Minibinder mutations against an Immunity 22 family protein

The binder covered a largely acidic surface of the target, an Immunity 22 family protein from Gammaproteobacteria, made up of a strand and the loops and helical turns around it. All structures and binding outcomes described here were computed by a model, and none was measured in an experiment.

Target sequence: MPERDYSEDENYYSQGFERDGVVSIWLELAKHQEESEDDALQDCCGVGYYNLDHQETNYLDEVAHLDQLFADISYSDSFSKPPISKAKSMGIESAYWVLAQFNFAYDPSRVKREPTNELVFIGFFSYSTTQSNFGLNKSNNSLD

Starting binder, a 63-residue minibinder with three helices: MSRRIPPEELQAAMDRVMERARARRAALGMEPLDLDDPEEVERFLRKYSPHYRRYYRRLRRAA

Folding the sequences together gives this model.
């Protein structure tokens, strides 16, 4: 069966989530099927367009403490404490997978497709690009 | 050919990611990614969109 193609949706480019200087954070609490063809933001969160170059993820071979998941995300020293604190207030101290969408201010009340419960949206948070070797667009940073 | 990301866009994005990795590793004095080691490439791609891992696996199967 063909993959779902949301680019034909009328509101694909016009949801208004792009916002410089913030990062949206989701957590997945349990391991998902590796062969899934789902797009986490489009299929599970009702997102239309998002910039692939601004998406970072991380997971370990098993469920991990949040500090470990965020450690390798770009700029995490500048932003990770608030989302970790927020997740803990929600009863979440560990997760399987983190998704960070940079320059993106997601708002689940503004999507037309109902978000599913497979990803937990934590919030969006300010971040700083003071490290010399990383940027989210065309900078020379590299976080291999 | 109804796909979420046009194949040419996905290839271009993959080329950008792989070139950034090459340049960063060279600047740090590290060995380049071993493109013949699928585990190493997939570990690297873990940090980015799952679309890159899926695309990489399709390319491997075609080879």
């Amino acid at each position: 069966m063909p993959e779902r193609d949301y680019s034909e949706d009328e509101n694909y480019y016009s949801q208004g989530f792009e916002r410089d200087g913030v990062v949206s954070i989701w957590l997945e609490l349990a391991k998902h099927q590796e062969e899934s063809e789902d797009d986490a933001l489009q299929d599970c969160c009702g997102v239309g367009y998002y910039n692939l170059d601004h998406q970072e993820t991380n997971y370990l071979d098993e469920v991990a403490h949040l500090d470990q998941l965020f450690a390798d995300i770009s700029y995490s020293d500048s932003f990770s404490k608030p989302p970790i604190s927020k997740a803990k207030s929600m009863g979440i101290e560990s997760a399987y997978w983190v998704l960070a969408q940079f320059n993106f201010a997601y708002d689940p009340s503004r999507v037309k497709r109902e978000p599913t419960n497979e990803l937990v949206f934590i919030g969006f948070f300010s971040y700083s690009t003071t490290q010399s070797n990383f940027g989210l667009n065309k900078s020379n940073n590299s976080l291999d | 050919m109804s796909r979420r990301i046009p194949p040419e866009e996905l290839q271009a994005a993959m080329d950008r990611v792989m070139e950034r990795a090459r340049a960063r590793r060279a600047a740090l004095g590290m060995e380049p990614l071993d493109l013949d080691d699928p585990e190493e490439v997939e570990r690297f791609l873990r940090k980015y969109s799952p679309h890159y891992r899926r695309y990489y696996r399709r390319l491997r199967r075609a080879a």

Each trial mutated the working design, meaning the best design up to that point. Mutations were carried forward only when they improved on it.

Trial 1 made R24E+E39A. Binder R24, in helix 1, rested against target D144, while binder E39, in helix 2, had no regular partner. The prediction was essentially no change from the working design, which was retained. Neither new residue held a contact, the binder shifted, and its R57 lost a salt bridge to target E34. Neither original side chain appeared essential.

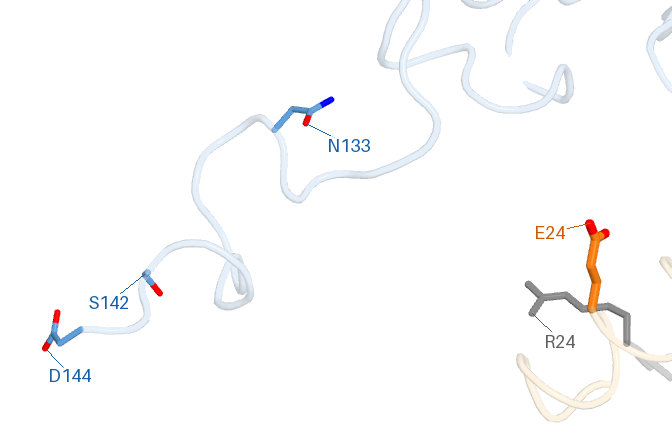
R24E near target N133, S142 and D144, with the old side chain gray, the new one orange and target residues blue. These views use one predicted model apiece and draw its polar contacts as dashes; the discussion ignores those that don't recur across predictions.

Trial 2 made R4K+Y52A. Binder R4, in the N-terminal loop, formed a salt bridge with target D43 and a hydrogen bond to the target's E37 backbone. Binder Y52, in helix 3, grazed target L52 and D53. Our model estimated that the pair greatly diminished binding, and it could not place the binder reliably. Lysine may have lacked arginine's hydrogen-bonding range, or the lost ring may have mattered.

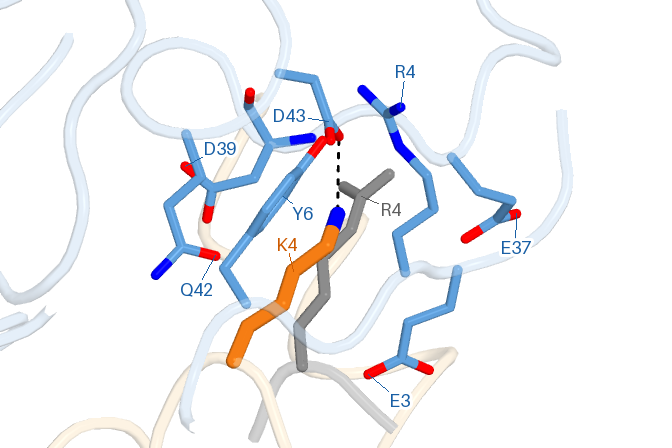
R4K near target E3, E37, Q42 and D43.

Trial 3, R4Q+K47N, changed the same arginine along with K47 in helix 2, which paired backbone to backbone with target T57 and leaned on target L143. There was reason to expect much weaker binding. No dependable pose emerged, possibly because neutral glutamine could not replace the salt bridge.

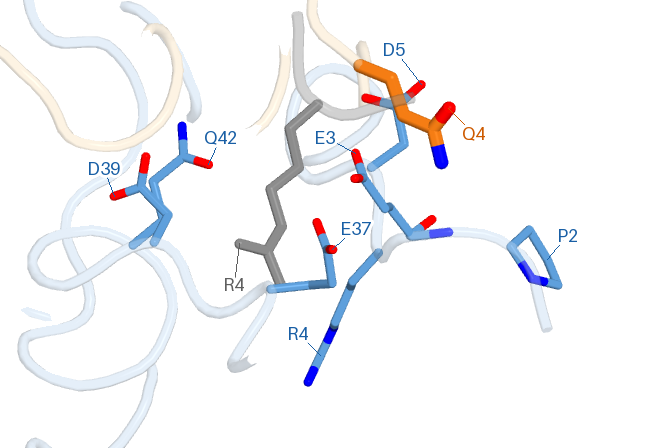
R4Q overlaid on the earlier pose, near target E3, E37 and Q42.

Trial 4 made R3I+R53I. Binder R3, in the loop, formed a salt bridge with target E3, and R53, in helix 3, lay against target Y59. The prediction was a large regression, with the binder's position unresolved. Losing two positive charges probably reduced attraction to this acidic surface.

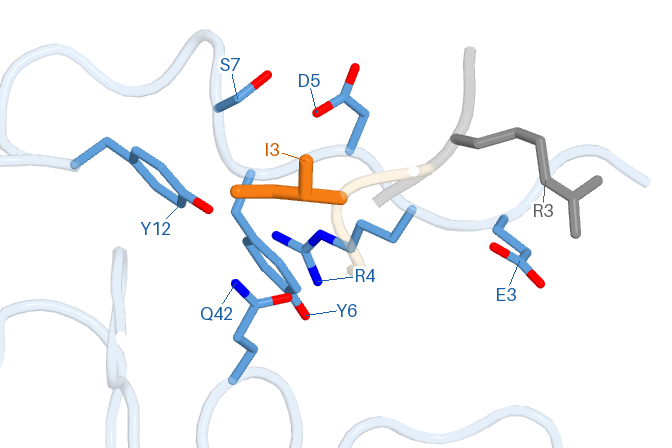
R3I overlaid on the earlier pose, near target E3, Y6 and Y12.

Trial 5, R20W+K47E, changed a helix 1 arginine with no lasting contact and the lysine beside target T57. Our model estimated sharply diminished binding and gave no trustworthy pose. Glutamate may have been repelled by the target, although the bulky tryptophan could also have been responsible.

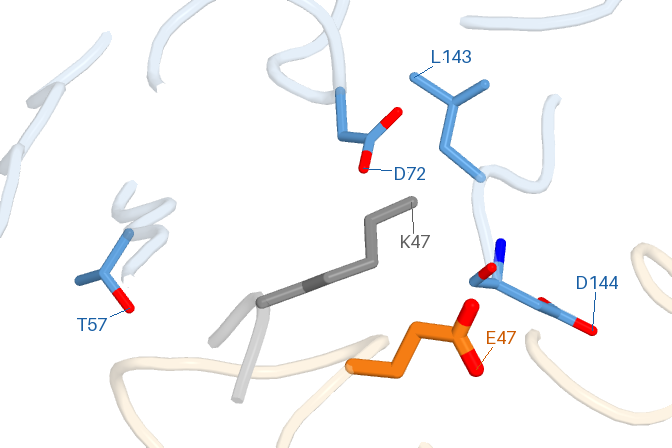
K47E overlaid on the earlier pose, near target T57, D72, L143 and D144.

Trial 6 made R46I+R54L. Binder R46, in helix 2, hydrogen-bonded with target T57 and Y59 and lay against the latter. Binder R54, in helix 3, bonded to the target backbone at S36 and D38 and touched E37 between them. Far weaker binding was expected, and the placement became uncertain. A likely reason was that aliphatic side chains could not supply arginine's hydrogen bonds.

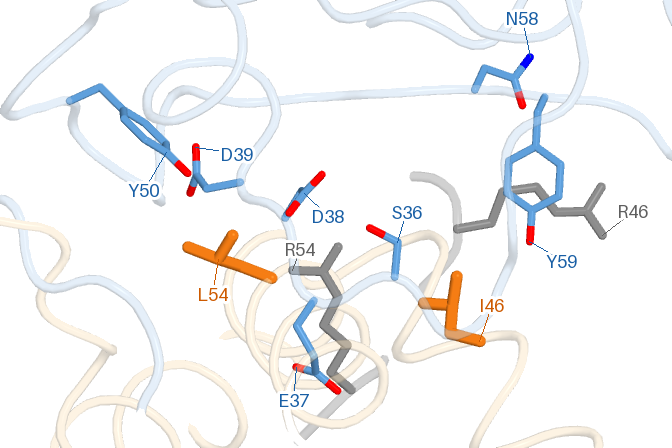
R46I+R54L overlaid on the earlier pose, near target S36, E37, D38 and Y59.

Trial 7, I5F+Y48N, altered two binder loop residues. I5 touched target L52, and the backbone of Y48 hydrogen-bonded to target T57. The result was a predicted regression. The binder adopted a different pose, with N48 bonding to target T57 and W97 and touching target Y59, while F5 only brushed target L52. The new contacts apparently did not make up for the rearrangement.

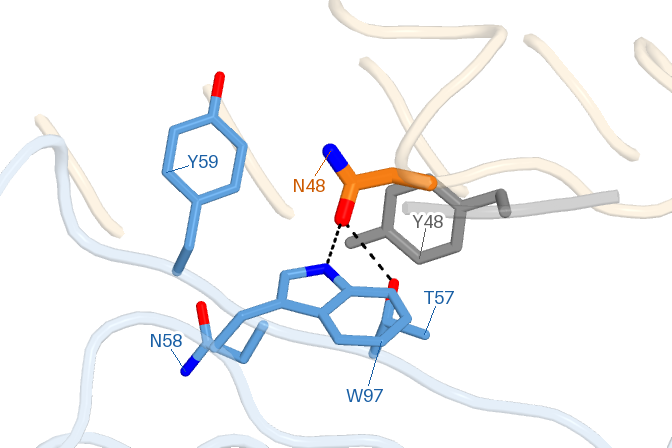
Y48N near target T57, Y59 and W97, with the old binder overlaid on the new pose.

Trial 8, R3K+K47E, changed the binder's partners for target E3 and T57. Our model estimated a steep loss of binding, with no settled pose. Since R3K preserved its charge, suspicion again fell on glutamate at 47, though it was never tested alone.

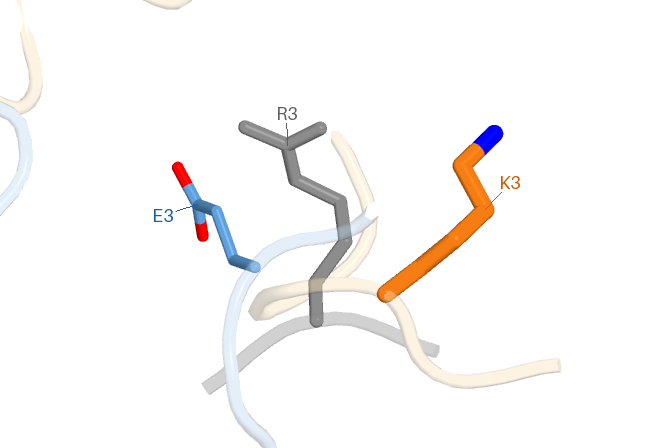
R3K overlaid on the earlier pose, near target E3.

Trial 9, R24T+Y52L, replaced the arginine resting on target D144 and the tyrosine skimming target L52 and D53. There was reason to expect weaker binding, and the pose was unreliable. Position 24 had already tolerated glutamate, so the missing ring or threonine's poor fit in a helix seemed likelier causes than the lost arginine.

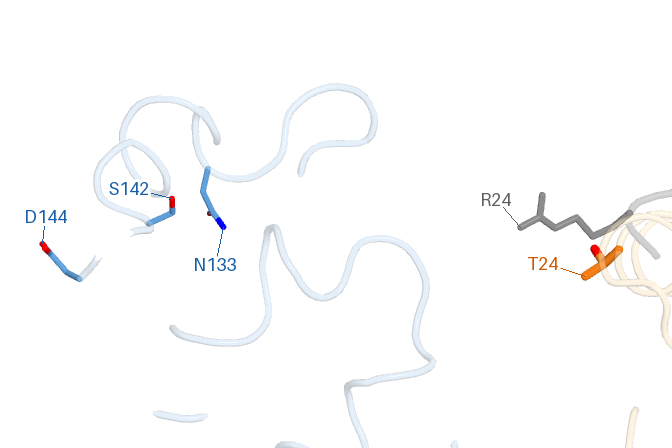
R24T near target N133, S142 and D144.

Trial 10 made A21Q+R57G. Binder A21, in helix 1, had no regular contact, and R57, in helix 3, formed a salt bridge with target E34. The prediction fell below the working design. Neither replacement engaged the target, and the binder shifted, gaining contacts with target Q42 and D53 but losing the links from its R4 to target D43 and its Y48 to target T57. The R57 bridge had vanished harmlessly in trial 1, so glycine may instead have loosened the helix.

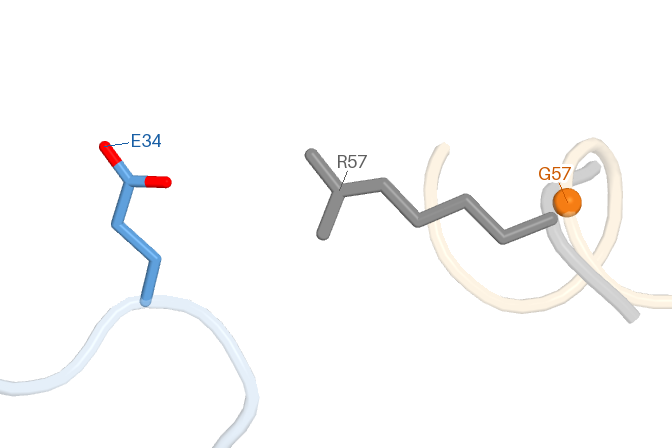
R57G near target E34.

Trial 11, R4Y+R53L, replaced the arginines contacting target E37 and D43 and target Y59, respectively. Our model estimated much poorer binding and left the pose in doubt. As in trial 4, exchanging positive charges for largely hydrophobic groups seemed ill suited to this surface.

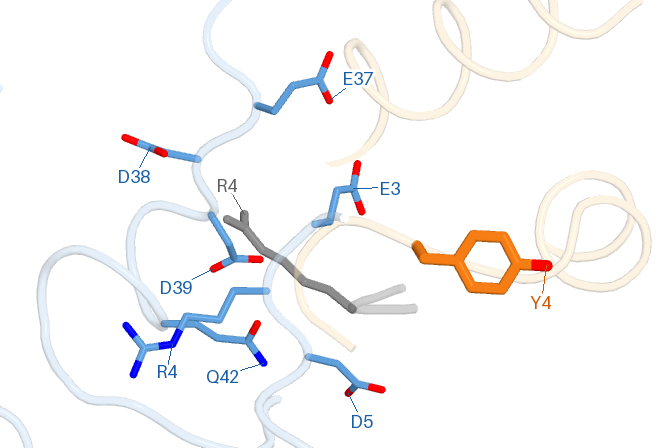
R4Y overlaid on the earlier pose, near target E3, E37, D39 and Q42.

Trial 12, R24H+K47D, changed the residues lying against target D144 and L143. Binding was expected to be far weaker, and no convincing pose was found. Aspartate, both acidic and a poor helix former, may have disturbed the backbone pairing with target T57.

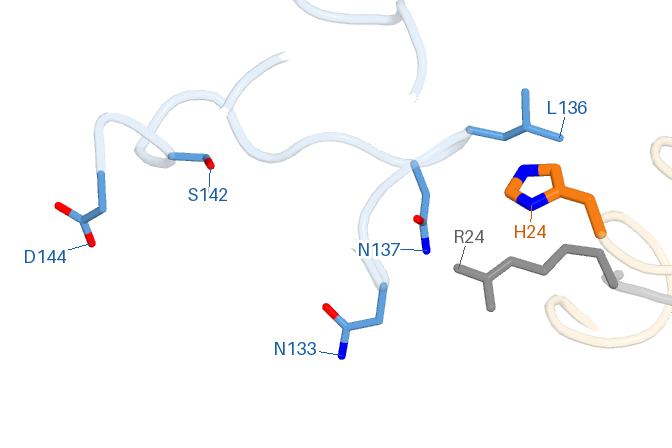
R24H near target N133, L136, S142 and D144.

Trial 13, R4K+A21L, changed the arginine bridging to target D43 and an alanine without a steady partner. The prediction was a severe regression, with no reliable placement. This second loss involving R4K suggested that charge alone was insufficient there and that arginine's guanidinium group mattered.

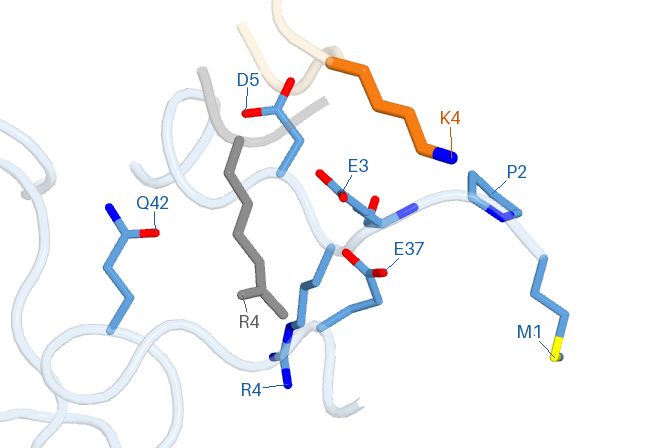
R4K overlaid on the earlier pose, near target E3, D5, E37 and Q42.

Trial 14 made S49R+R54D. Binder S49, in the loop before helix 3, lightly touched target Y50, L52 and Q55, while R54 held the target loop from S36 to D38. Our model estimated greatly diminished binding and could not settle on a pose. Aspartate was probably repelled by that acidic loop, and arginine may have been too large at 49.

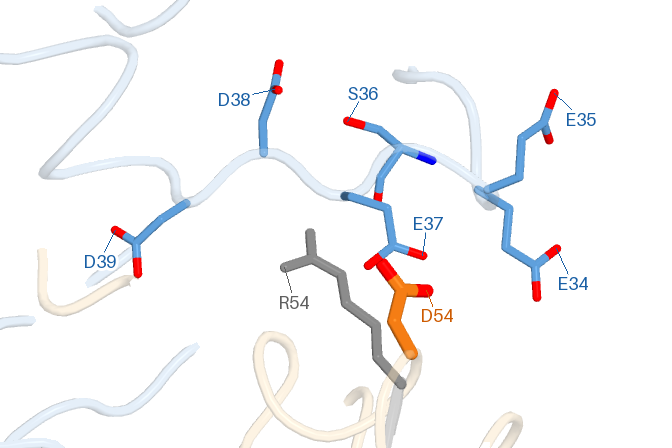
R54D overlaid on the earlier pose, near target S36, E37, D38 and D39.

Trial 15 made A13S+Y52F. Binder A13, in helix 1, had no persistent contact, and Y52 only just reached target L52 and D53. There was reason to expect stronger binding, and this became the working design. S13 sat against target L52 and hydrogen-bonded to both the backbone and side chain of target D53, while F52 still only grazed target L52. The small serine hydroxyl offered a plausible explanation, but the two mutations were not separated.

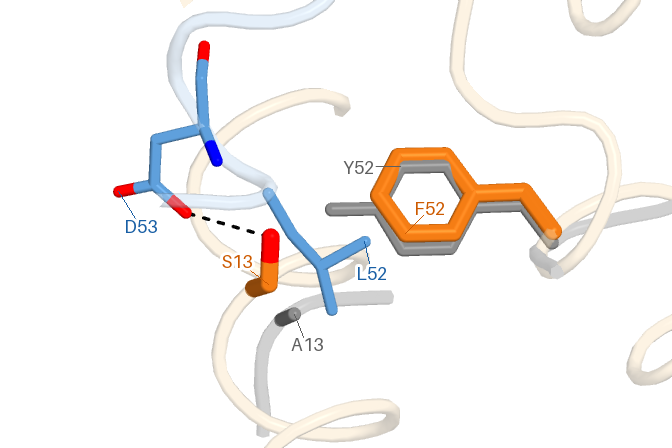
A13S+Y52F near target L52 and D53.

Trial 16 made I5Y+R24E. Binder I5 lay against target L52, and R24 by then had no regular partner. The prediction was an improvement, and both mutations were carried forward. Y5 touched target Y49 and L52 and hydrogen-bonded to the target's Y50 backbone, while E24 remained unengaged. As the pose shifted, binder R4 gained a bond to target Q42 and binder E9 met target Y49, although R46 and Y48 of the binder lost contacts. Tyrosine's hydroxyl may have supplied an anchor that phenylalanine lacked in trial 7.

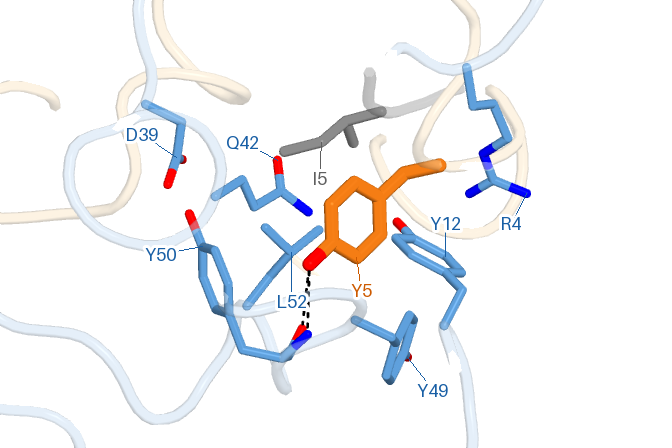
I5Y near target Y49, Y50 and L52.

Trial 17 made E9D+P50E. Binder E9, in helix 1, touched and hydrogen-bonded to target Y49, and P50, at the start of helix 3, rested on target D39. Our model estimated that the pair diminished binding. D9 lost its contact, probably being too short, and E50 touched target L52 but brought a negative charge close to target D39. New helix 1 contacts with target D53 and Y75 in the shifted pose apparently did not compensate.

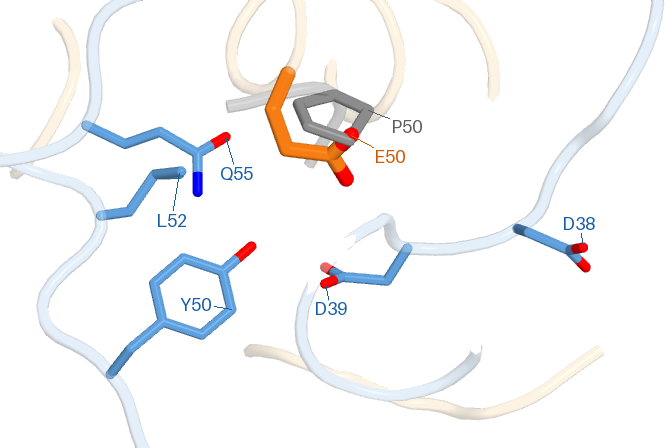
P50E near target D38, D39, Y50 and L52.

Trial 18, Y5I+F52Y, restored two starting residues. Binder Y5 had engaged target Y49, Y50 and L52, and F52 had come to rest on target L52. There was reason to expect weaker binding. Both restored residues touched target L52, but the binder shifted, regaining contacts with target Y59 and S36 while its E9 lost target Y49 and its R4 lost the bond to target Q42. This supported a role for Y5 without excluding one for F52.

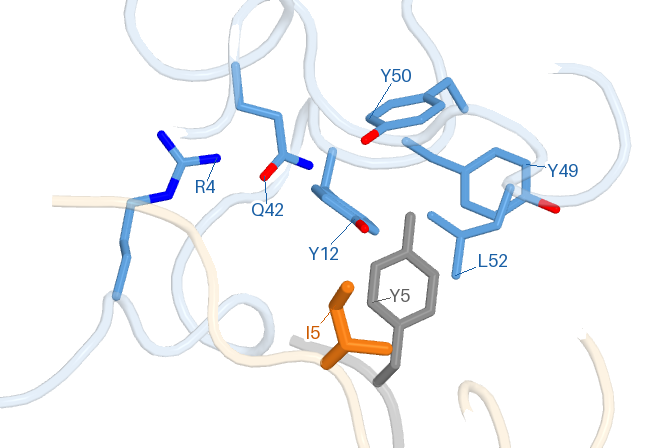
Y5I near target Q42, Y49, Y50 and L52.

Trial 19 made K47Y+Y48H. Binder K47 paired with the backbone of target T57, and Y48 leaned on target E56. The prediction was an improvement on the working design, and both mutations were kept. Y47 preserved the backbone bond and lay against target N58, Y59 and K138, whereas H48 merely brushed target Q55 and T57. Binder E24 and L28 also reached target F134, and binder R46 bonded to target Y59. Position 47 evidently needed no positive charge, and the ring's broader packing may have helped.

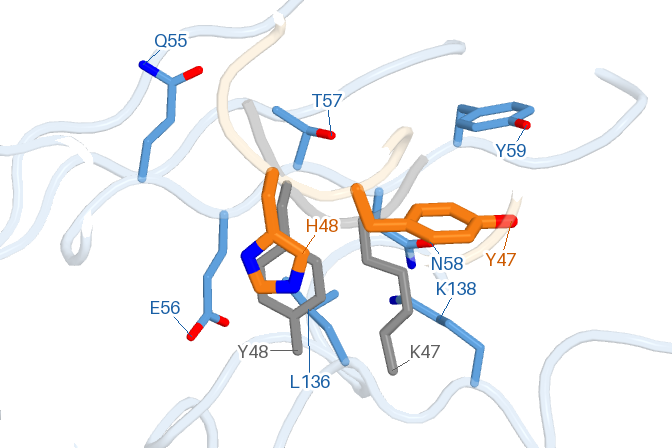
K47Y+Y48H near target Q55, T57, N58, Y59 and K138.

The best design overall carried I5Y+A13S+R24E+K47Y+Y48H+Y52F. It was predicted to bind far better than the starting binder, with a confidently modelled interface.

Final sequence: MSRRYPPEELQASMDRVMERARAERAALGMEPLDLDDPEEVERFLRYHSPHFRRYYRRLRRAA

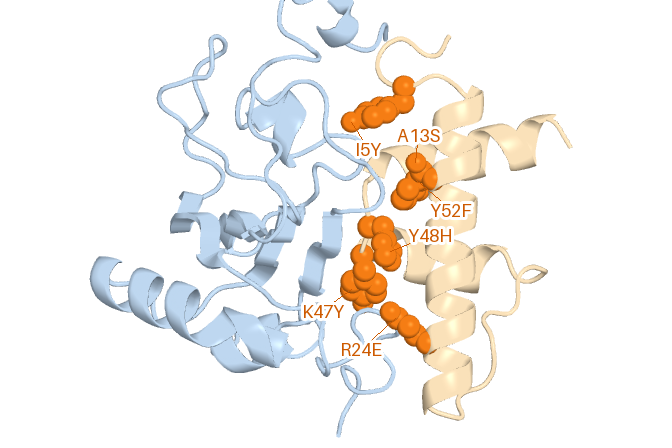
The whole final complex, with the target pale blue, the binder pale orange and side chains differing from the start as orange spheres.

The predictions favored a binder that met the target's acidic regions with arginines. Binder R4 bridged to target E3 and D43, and every pair that replaced it did far worse, even with lysine. Binder R16 and R20 formed salt bridges with target D53 and E56, respectively, while R53 and R54 of the binder held the target backbone at S36 and E37. Nearby, binder P50 and H51 met target D39 without adding negative charge.

Around target Y49 to D53, the predictions favored aromatic packing combined with hydrogen bonds: tyrosine at binder position 5, the reach of glutamate at 9, serine at 13 and 49, and phenylalanine at 52. Along the target strand from T57 to Y59, they favored backbone bonding supported by arginine at 46 and tyrosine at 47. Position 24 was tolerant enough to accept glutamate.

Because mutations came in pairs, each preference remained an inference. With that limit, the predictions argued against acidic residues at binder positions 47, 50 and 54, asparagine at 47 or 48, glycine at 57, removing the ring at 52, and trading interface arginines for hydrophobic side chains.